# A minibinder against the helix and strand edge of an aspartate kinase

A glycine sits on the exposed face of a helix in this Oscillospiraceae aspartate kinase, leaving bare backbone between a glutamate and a lysine. Beside that helix runs the edge of a β-strand.

Target sequence: MIKTITDIEFFPEVAIVTLNNIPNTPSSIANILSVIAENGISIDMISQTEPYKDKINLSFTLSQDDLSEVIGLTGKFKSLAPSIKADINGNNTKILLSGDGMRSESGVAAELFSLFAKENIRVKLITTAETEISCLIDIKDVEAAKKILL

Starting binder, 66 residues: DPRFKVYFSGGVKEKLRRLLRRILEALDRDTDEDITIYVERDEERGVYNIRFEYPDGLVVYLRTPE

A model of the two together, with the target as the first chain:
Amino acid sequence: MIKTITDIEFFPEVAIVTLNNIPNTPSSIANILSVIAENGISIDMISQTEPYKDKINLSFTLSQDDLSEVIGLTGKFKSLAPSIKADINGNNTKILLSGDGMRSESGVAAELFSLFAKENIRVKLITTAETEISCLIDIKDVEAAKKILL
Amino acid sequence: DPRFKVYFSGGVKEKLRRLLRRILEALDRDTDEDITIYVERDEERGVYNIRFEYPDGLVVYLRTPE
Repeated sequence: MIKTITDIEFFPEVAIVTLNNIPNTPSSIANILSVIAENGISIDMISQTEPYKDKINLSFTLSQDDLSEVIGLTGKFKSLAPSIKADINGNNTKILLSGDGMRSESGVAAELFSLFAKENIRVKLITTAETEISCLIDIKDVEAAKKILL
Repeated sequence: DPRFKVYFSGGVKEKLRRLLRRILEALDRDTDEDITIYVERDEERGVYNIRFEYPDGLVVYLRTPE
């Protein structure tokens, strides 16, 4: 157990959408996010890759309850960025790990991923802030994650 | 709806049937495109792999647990 983490929460029924081959322009991301917002879909974790060959990949998470709606919108995403491909994974679980001690402690993420590796738990997306780490995992790995974290 | 051709490989459980219905309803609202959908059950991994092919070359891949 990582000692600097003081709170751990599990949020089930999370879907992840990755849009690949987005043109590397600021308007590309803004237009995609605007379509999502205009349709009343709340997104949570957001991550963008460093540009490669002038293209970027954007990953974001949302409630499983909104999965069908975002799939319906993919044609609109294509209209905004004609070269895109969409990869979607349903029904994952988000783990939120937090603690004020993380501000001053190095190696927290490394220790967390070492624990996951021992149980062969793959992380689909990770985001971090000064005092928190969010990880998205497959539903099949939730019980193993609980054993090593709770 | 004749715009959506759906092909299945393997059995389809009720949870997936409900999800597909909601997806087709959303597609019907948001696009006029003819979309071909391939649904594959991967029993070893306990997942469905679903591919949506649009006429203009867009491909959407969905993987979801059974």

The binder lays its first helix against the target's helix, around G72, and pairs its fourth strand with the target's backbone at A86, I88 and G90. Each step applies one or two swaps to the best design so far. All structures and binding effects described here come from computational prediction, with no laboratory measurement behind them.

## The helix contact

The first step combines L27A and D30F. Both original binder residues rest on the target's G72, and D30 also forms a salt bridge with K76 while lying near the like-charged E69. The pair is predicted to diminish binding. F30 spreads over the target's N39, E69, G72, L73 and K76, but A27 hardly reaches the glycine. The broader ring may not repay the lost leucine packing and salt bridge, though the two effects cannot be separated.

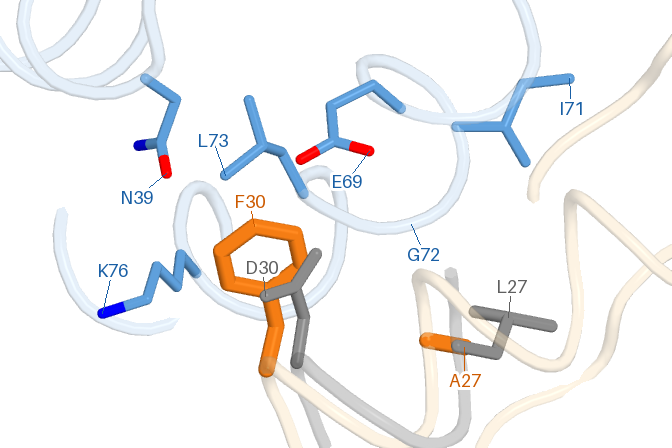
D30F and L27A near the target's E69, G72 and K76, with old side chains gray, new ones orange and target residues blue. Only one of the repeated predictions is pictured each time, with dashes for its possible hydrogen bonds; the text follows the consensus of the predictions, so the two can differ.

## The hydrophobic centre and its rim

Next comes F52A, in the binder's third strand, where the phenylalanine packs against the target's I71. Computed binding goes down sharply. Alanine keeps no steady contact, and the binder's L27 also leaves G72, suggesting that the ring supports neighbouring packing as well as its own.

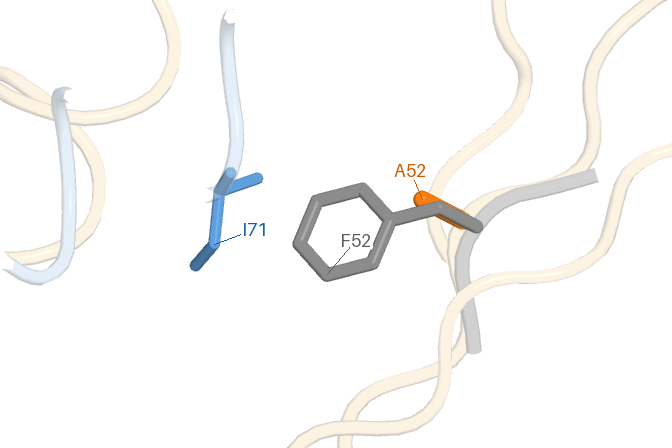
F52A beside the target's I71.

L62W replaces a fourth-strand leucine that lies against the target's L67 and I88. This is predicted to destabilize the complex severely. Tryptophan keeps those partners and adds I71, but the binder's L19 loses L67. The large indole probably crowds the junction between the binder's helix and sheet.

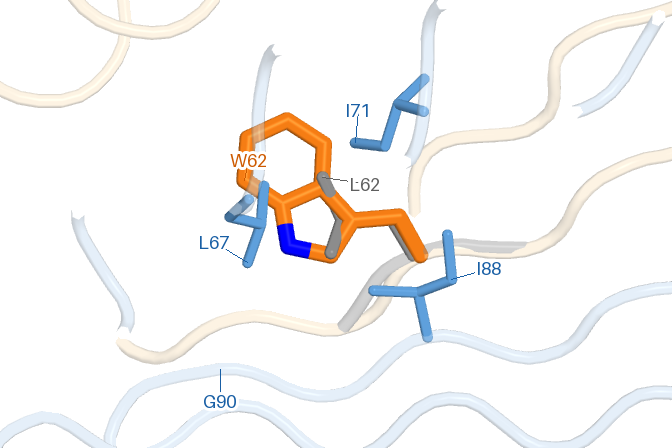
L62W among the target's L67, I71 and I88.

L62M puts methionine in place of the same leucine, between the target's L67 and I88. Computed binding falls. M62 also reaches I71, and the binder's V60 gains I88, but L19 again leaves L67 and D30 loses its bridge to K76. Since methionine is close to leucine in volume, shape seems to matter here too.

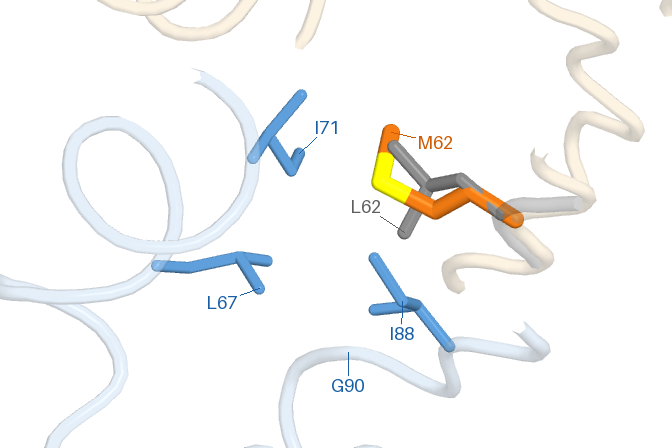
L62M with the target's L67, I71 and I88.

The following step pairs Y54T with L62I, changing the binder tyrosine that hydrogen-bonds to the target's T74 and the leucine on L67 and I88. Together they are predicted to diminish binding greatly. No reliable pose emerges, so contacts cannot explain the result.

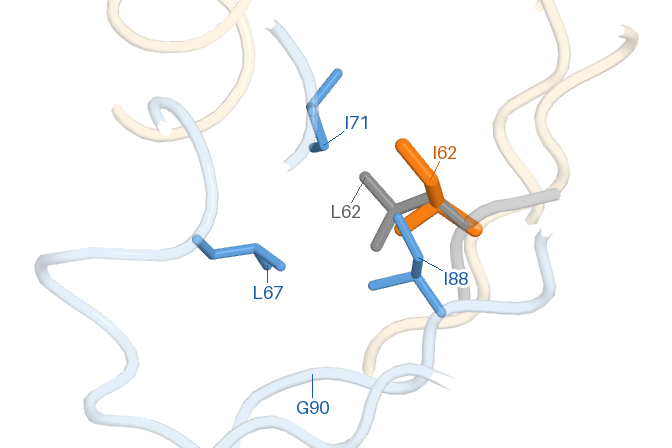
L62I near the target's L67, I71 and I88.

Y54E alone exchanges that tyrosine, with its hydrogen bond to the target's T74, for an acid. Computed binding stays about level, and the swap is not kept. E54 forms a salt bridge with the target's K78, while the binder's D56 loses its own bridge to that lysine and L58 stops packing on it. Smaller gains appear along the binder's fourth strand, so the exchanges plausibly cancel.

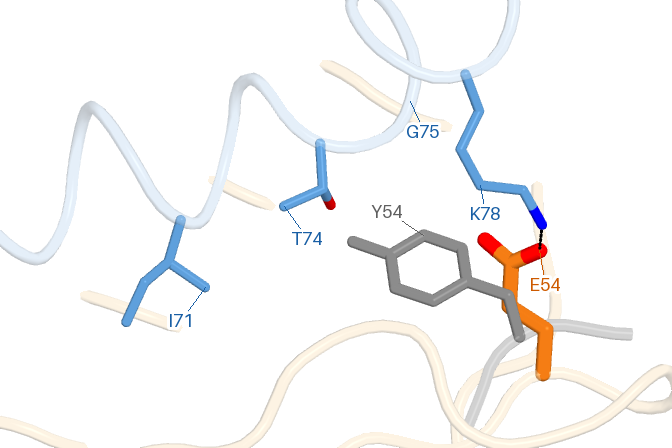
Y54E near the target's T74, G75 and K78.

With F52M, the binder's ring on the target's I71 becomes a flexible chain. The swap is predicted to destabilize the complex. Methionine still touches I71, but the binder's L27 loses G72 and D30 loses its bridge to K76. It does less harm than alanine, consistent with a need for bulk that the rigid ring meets best.

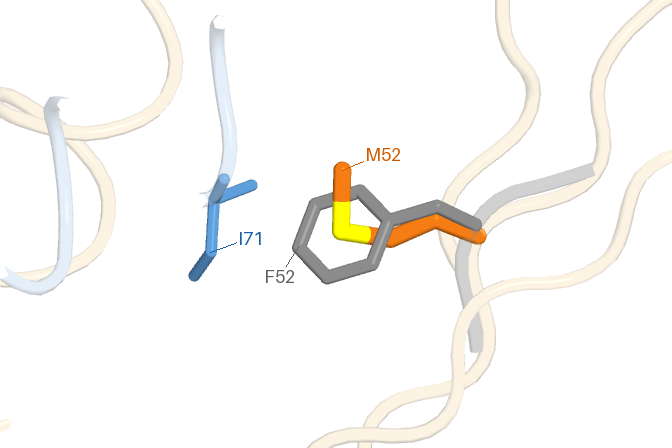
F52M against the target's I71.

Y54H and L62I then alter the binder's hydrogen-bond partner for T74 and its leucine on the target's L67 and I88. Computed binding drops steeply. H54 only grazes T74, and I62 touches I71 and I88 but no longer L67. The binder's L19 also leaves L67, and the D30 bridge to K76 breaks. Isoleucine's branching near the backbone may fit poorly, although it is never tried alone.

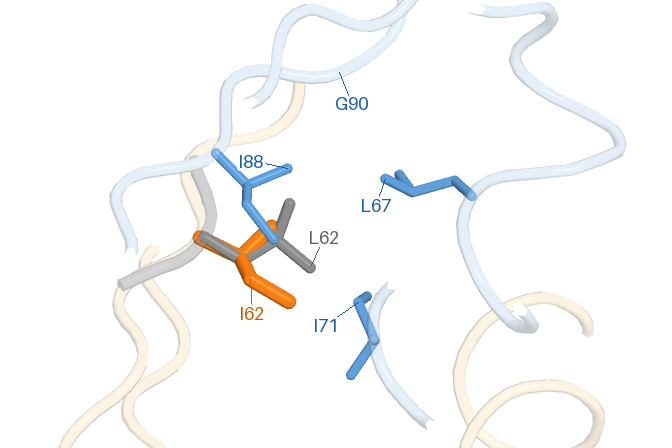
L62I alongside the target's L67, I71 and I88.

D30E and V60L lengthen two binder residues: the aspartate by the target's E69, G72 and K76, and the valine on T74 and A86. Predicted binding is essentially unchanged, so neither is carried forward. E30 adds L73 and L60 adds I88. The glutamate keeps both the attraction to K76 and the like charge near E69, perhaps leaving the balance much as it was.

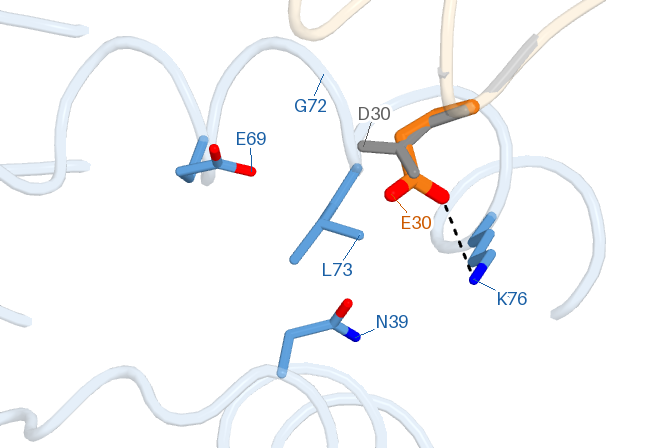
D30E near the target's E69, G72, L73 and K76.

## Along the fourth strand

L58F changes a binder leucine that packs on the target's T74 and K78. It is predicted to boost binding, and this becomes the best design so far. The ring retains both contacts and extends to I84. The binder's E33 gains a salt bridge with K78, while Y54 packs on G75 and hydrogen-bonds to its backbone. A broad, flat side chain probably fills this end of the site more completely.

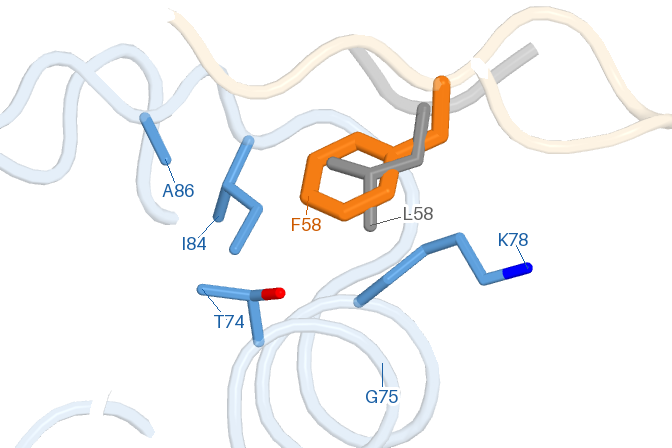
L58F among the target's T74, K78 and I84.

On that background come F58M and L62Y. The binder's F58 covers the target's T74, K78 and I84, and L62 now touches I71 as well as L67 and I88. Computed binding goes down a long way. Both replacements keep those partners, yet the binder's L19 loses L67. That echoes the tryptophan result and suggests crowding at position 62, though losing the ring at 58 may contribute.

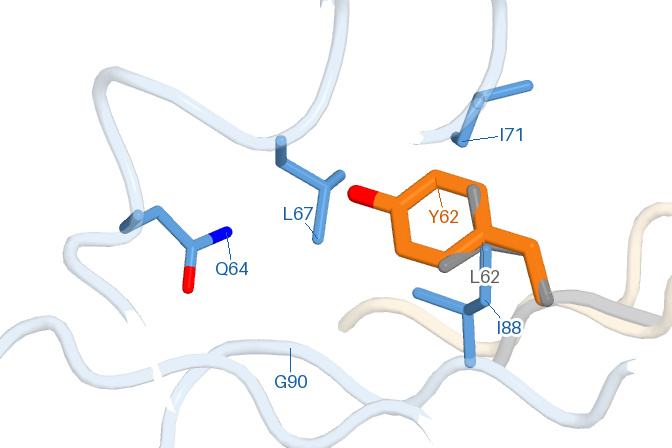
L62Y near the target's L67, I71 and I88.

V60H replaces the binder valine, which here lies on the target's T74, A86 and I88. The complex is predicted to be strongly destabilized. Histidine hydrogen-bonds to T74 but gives up I88; the binder's F58 loses I84, and Y54 loses its bond to G75. A polar ring likely fits badly in this mostly nonpolar space.

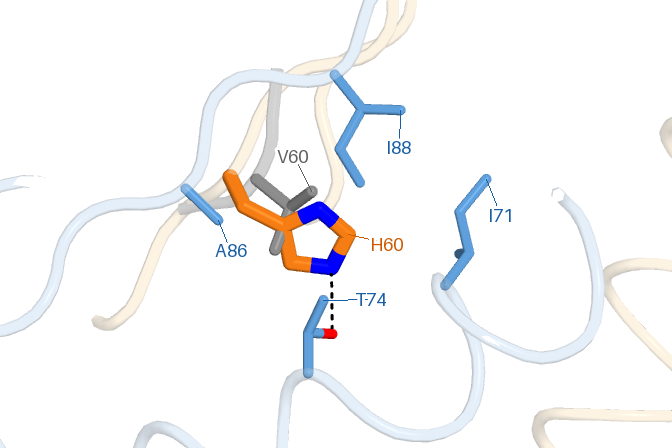
V60H between the target's T74, A86 and I88.

K15M and F58K come together, changing a binder lysine that only brushes the target's N91 and the ring on T74, K78 and I84. They are predicted to diminish binding drastically. There is no trustworthy pose to inspect. Placing a positive charge near the target's K78 could be costly, but that is conjecture, and K15M may share the blame.

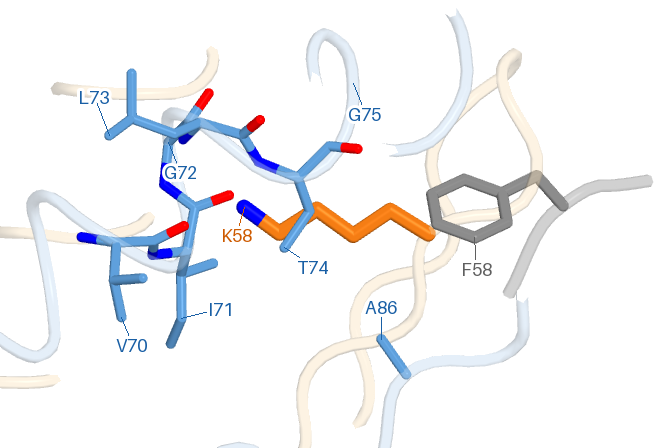
F58K laid onto the earlier design's pose, near the target's T74, G75 and A86.

## The polar borders

The next step combines D30H and Y61R. In the best design so far, the binder's D30 rests on the target's G72 near E69, without a bridge to K76, and Y61 pairs through its backbone with A86 and I88. Computed binding goes up, and both swaps are carried forward. H30 hydrogen-bonds to E69, packs on G72 and L73, and makes a hydrogen bond involving backbone with K76. R61 preserves the strand pairing. Replacing a repulsion with a hydrogen bond is a plausible explanation, but neither swap is tested alone.

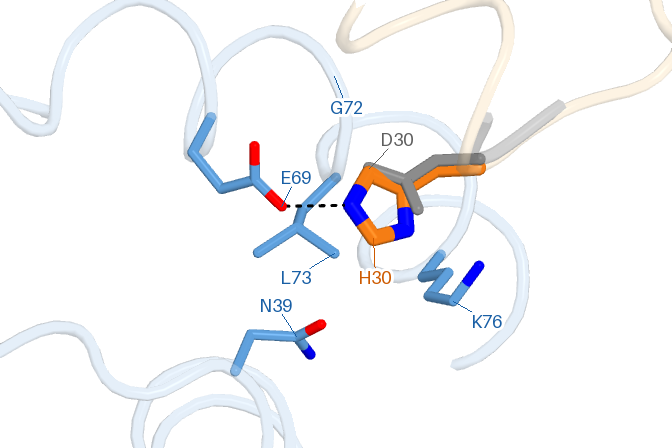
D30H near the target's E69, G72, L73 and K76.

R61K changes the binder arginine whose backbone bonds to the target's A86 and I88. Computed binding holds roughly steady, and arginine stays. Lysine makes the same bonds, and the binder's V60 picks up I88. With the contact running through the main chain, the two basic residues appear interchangeable.

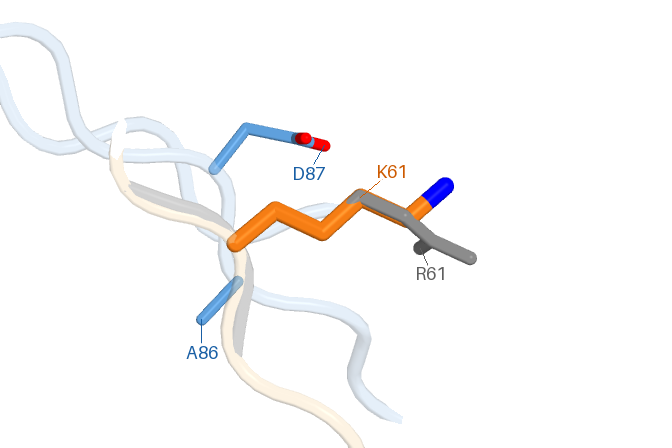
R61K beside the target's A86 and D87.

H30L and D56S replace the binder histidine that spans the target's E69, G72, L73 and K76, and the loop aspartate that packs against and bridges to K78. The combination is predicted to destabilize the complex greatly. Its pose is too uncertain to read. Losing polar anchors on both borders could account for this, with the share of each unknown.

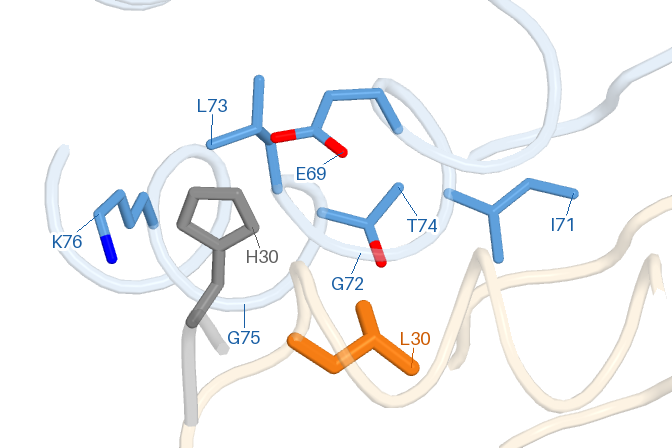
H30L laid onto the earlier design's pose, near the target's E69, G72, L73 and K76.

## What the target wants

The best design overall carries D30H, L58F and Y61R. It has a confidently modelled interface and is predicted to bind far better than the start.

Final sequence: DPRFKVYFSGGVKEKLRRLLRRILEALDRHTDEDITIYVERDEERGVYNIRFEYPDGFVVRLRTPE

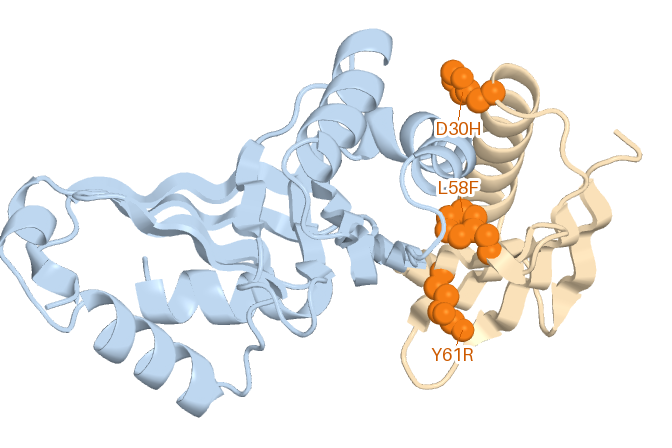
The whole final complex, with the target pale blue, the binder pale orange and side chains that differ from the start as orange spheres.

The predictions favor a closely fitted hydrophobic centre: binder F52 on the target's I71, L62 among L67, I71 and I88, and L19, I23 and L27 along the target's helix. They favor phenylalanine at binder position 58, reaching the target's I84, and an aliphatic side chain at 60. Binder positions 61 and 63 supply backbone pairing with the target's strand, and 61 accepts arginine or lysine.

At the borders, the favored design has binder H30 and R29 facing the target's E69, Y54 bonding to T74 and G75, and D56 pairing with K78. Position 54 also tolerates glutamate in the starting design.

The predictions argue against shrinking position 52, putting histidine at 60, or stripping the polar groups from 30 and 56 together. They also disfavor replacing L62: a substitute can touch the same target residues while the binder's helix loses its hold on L67.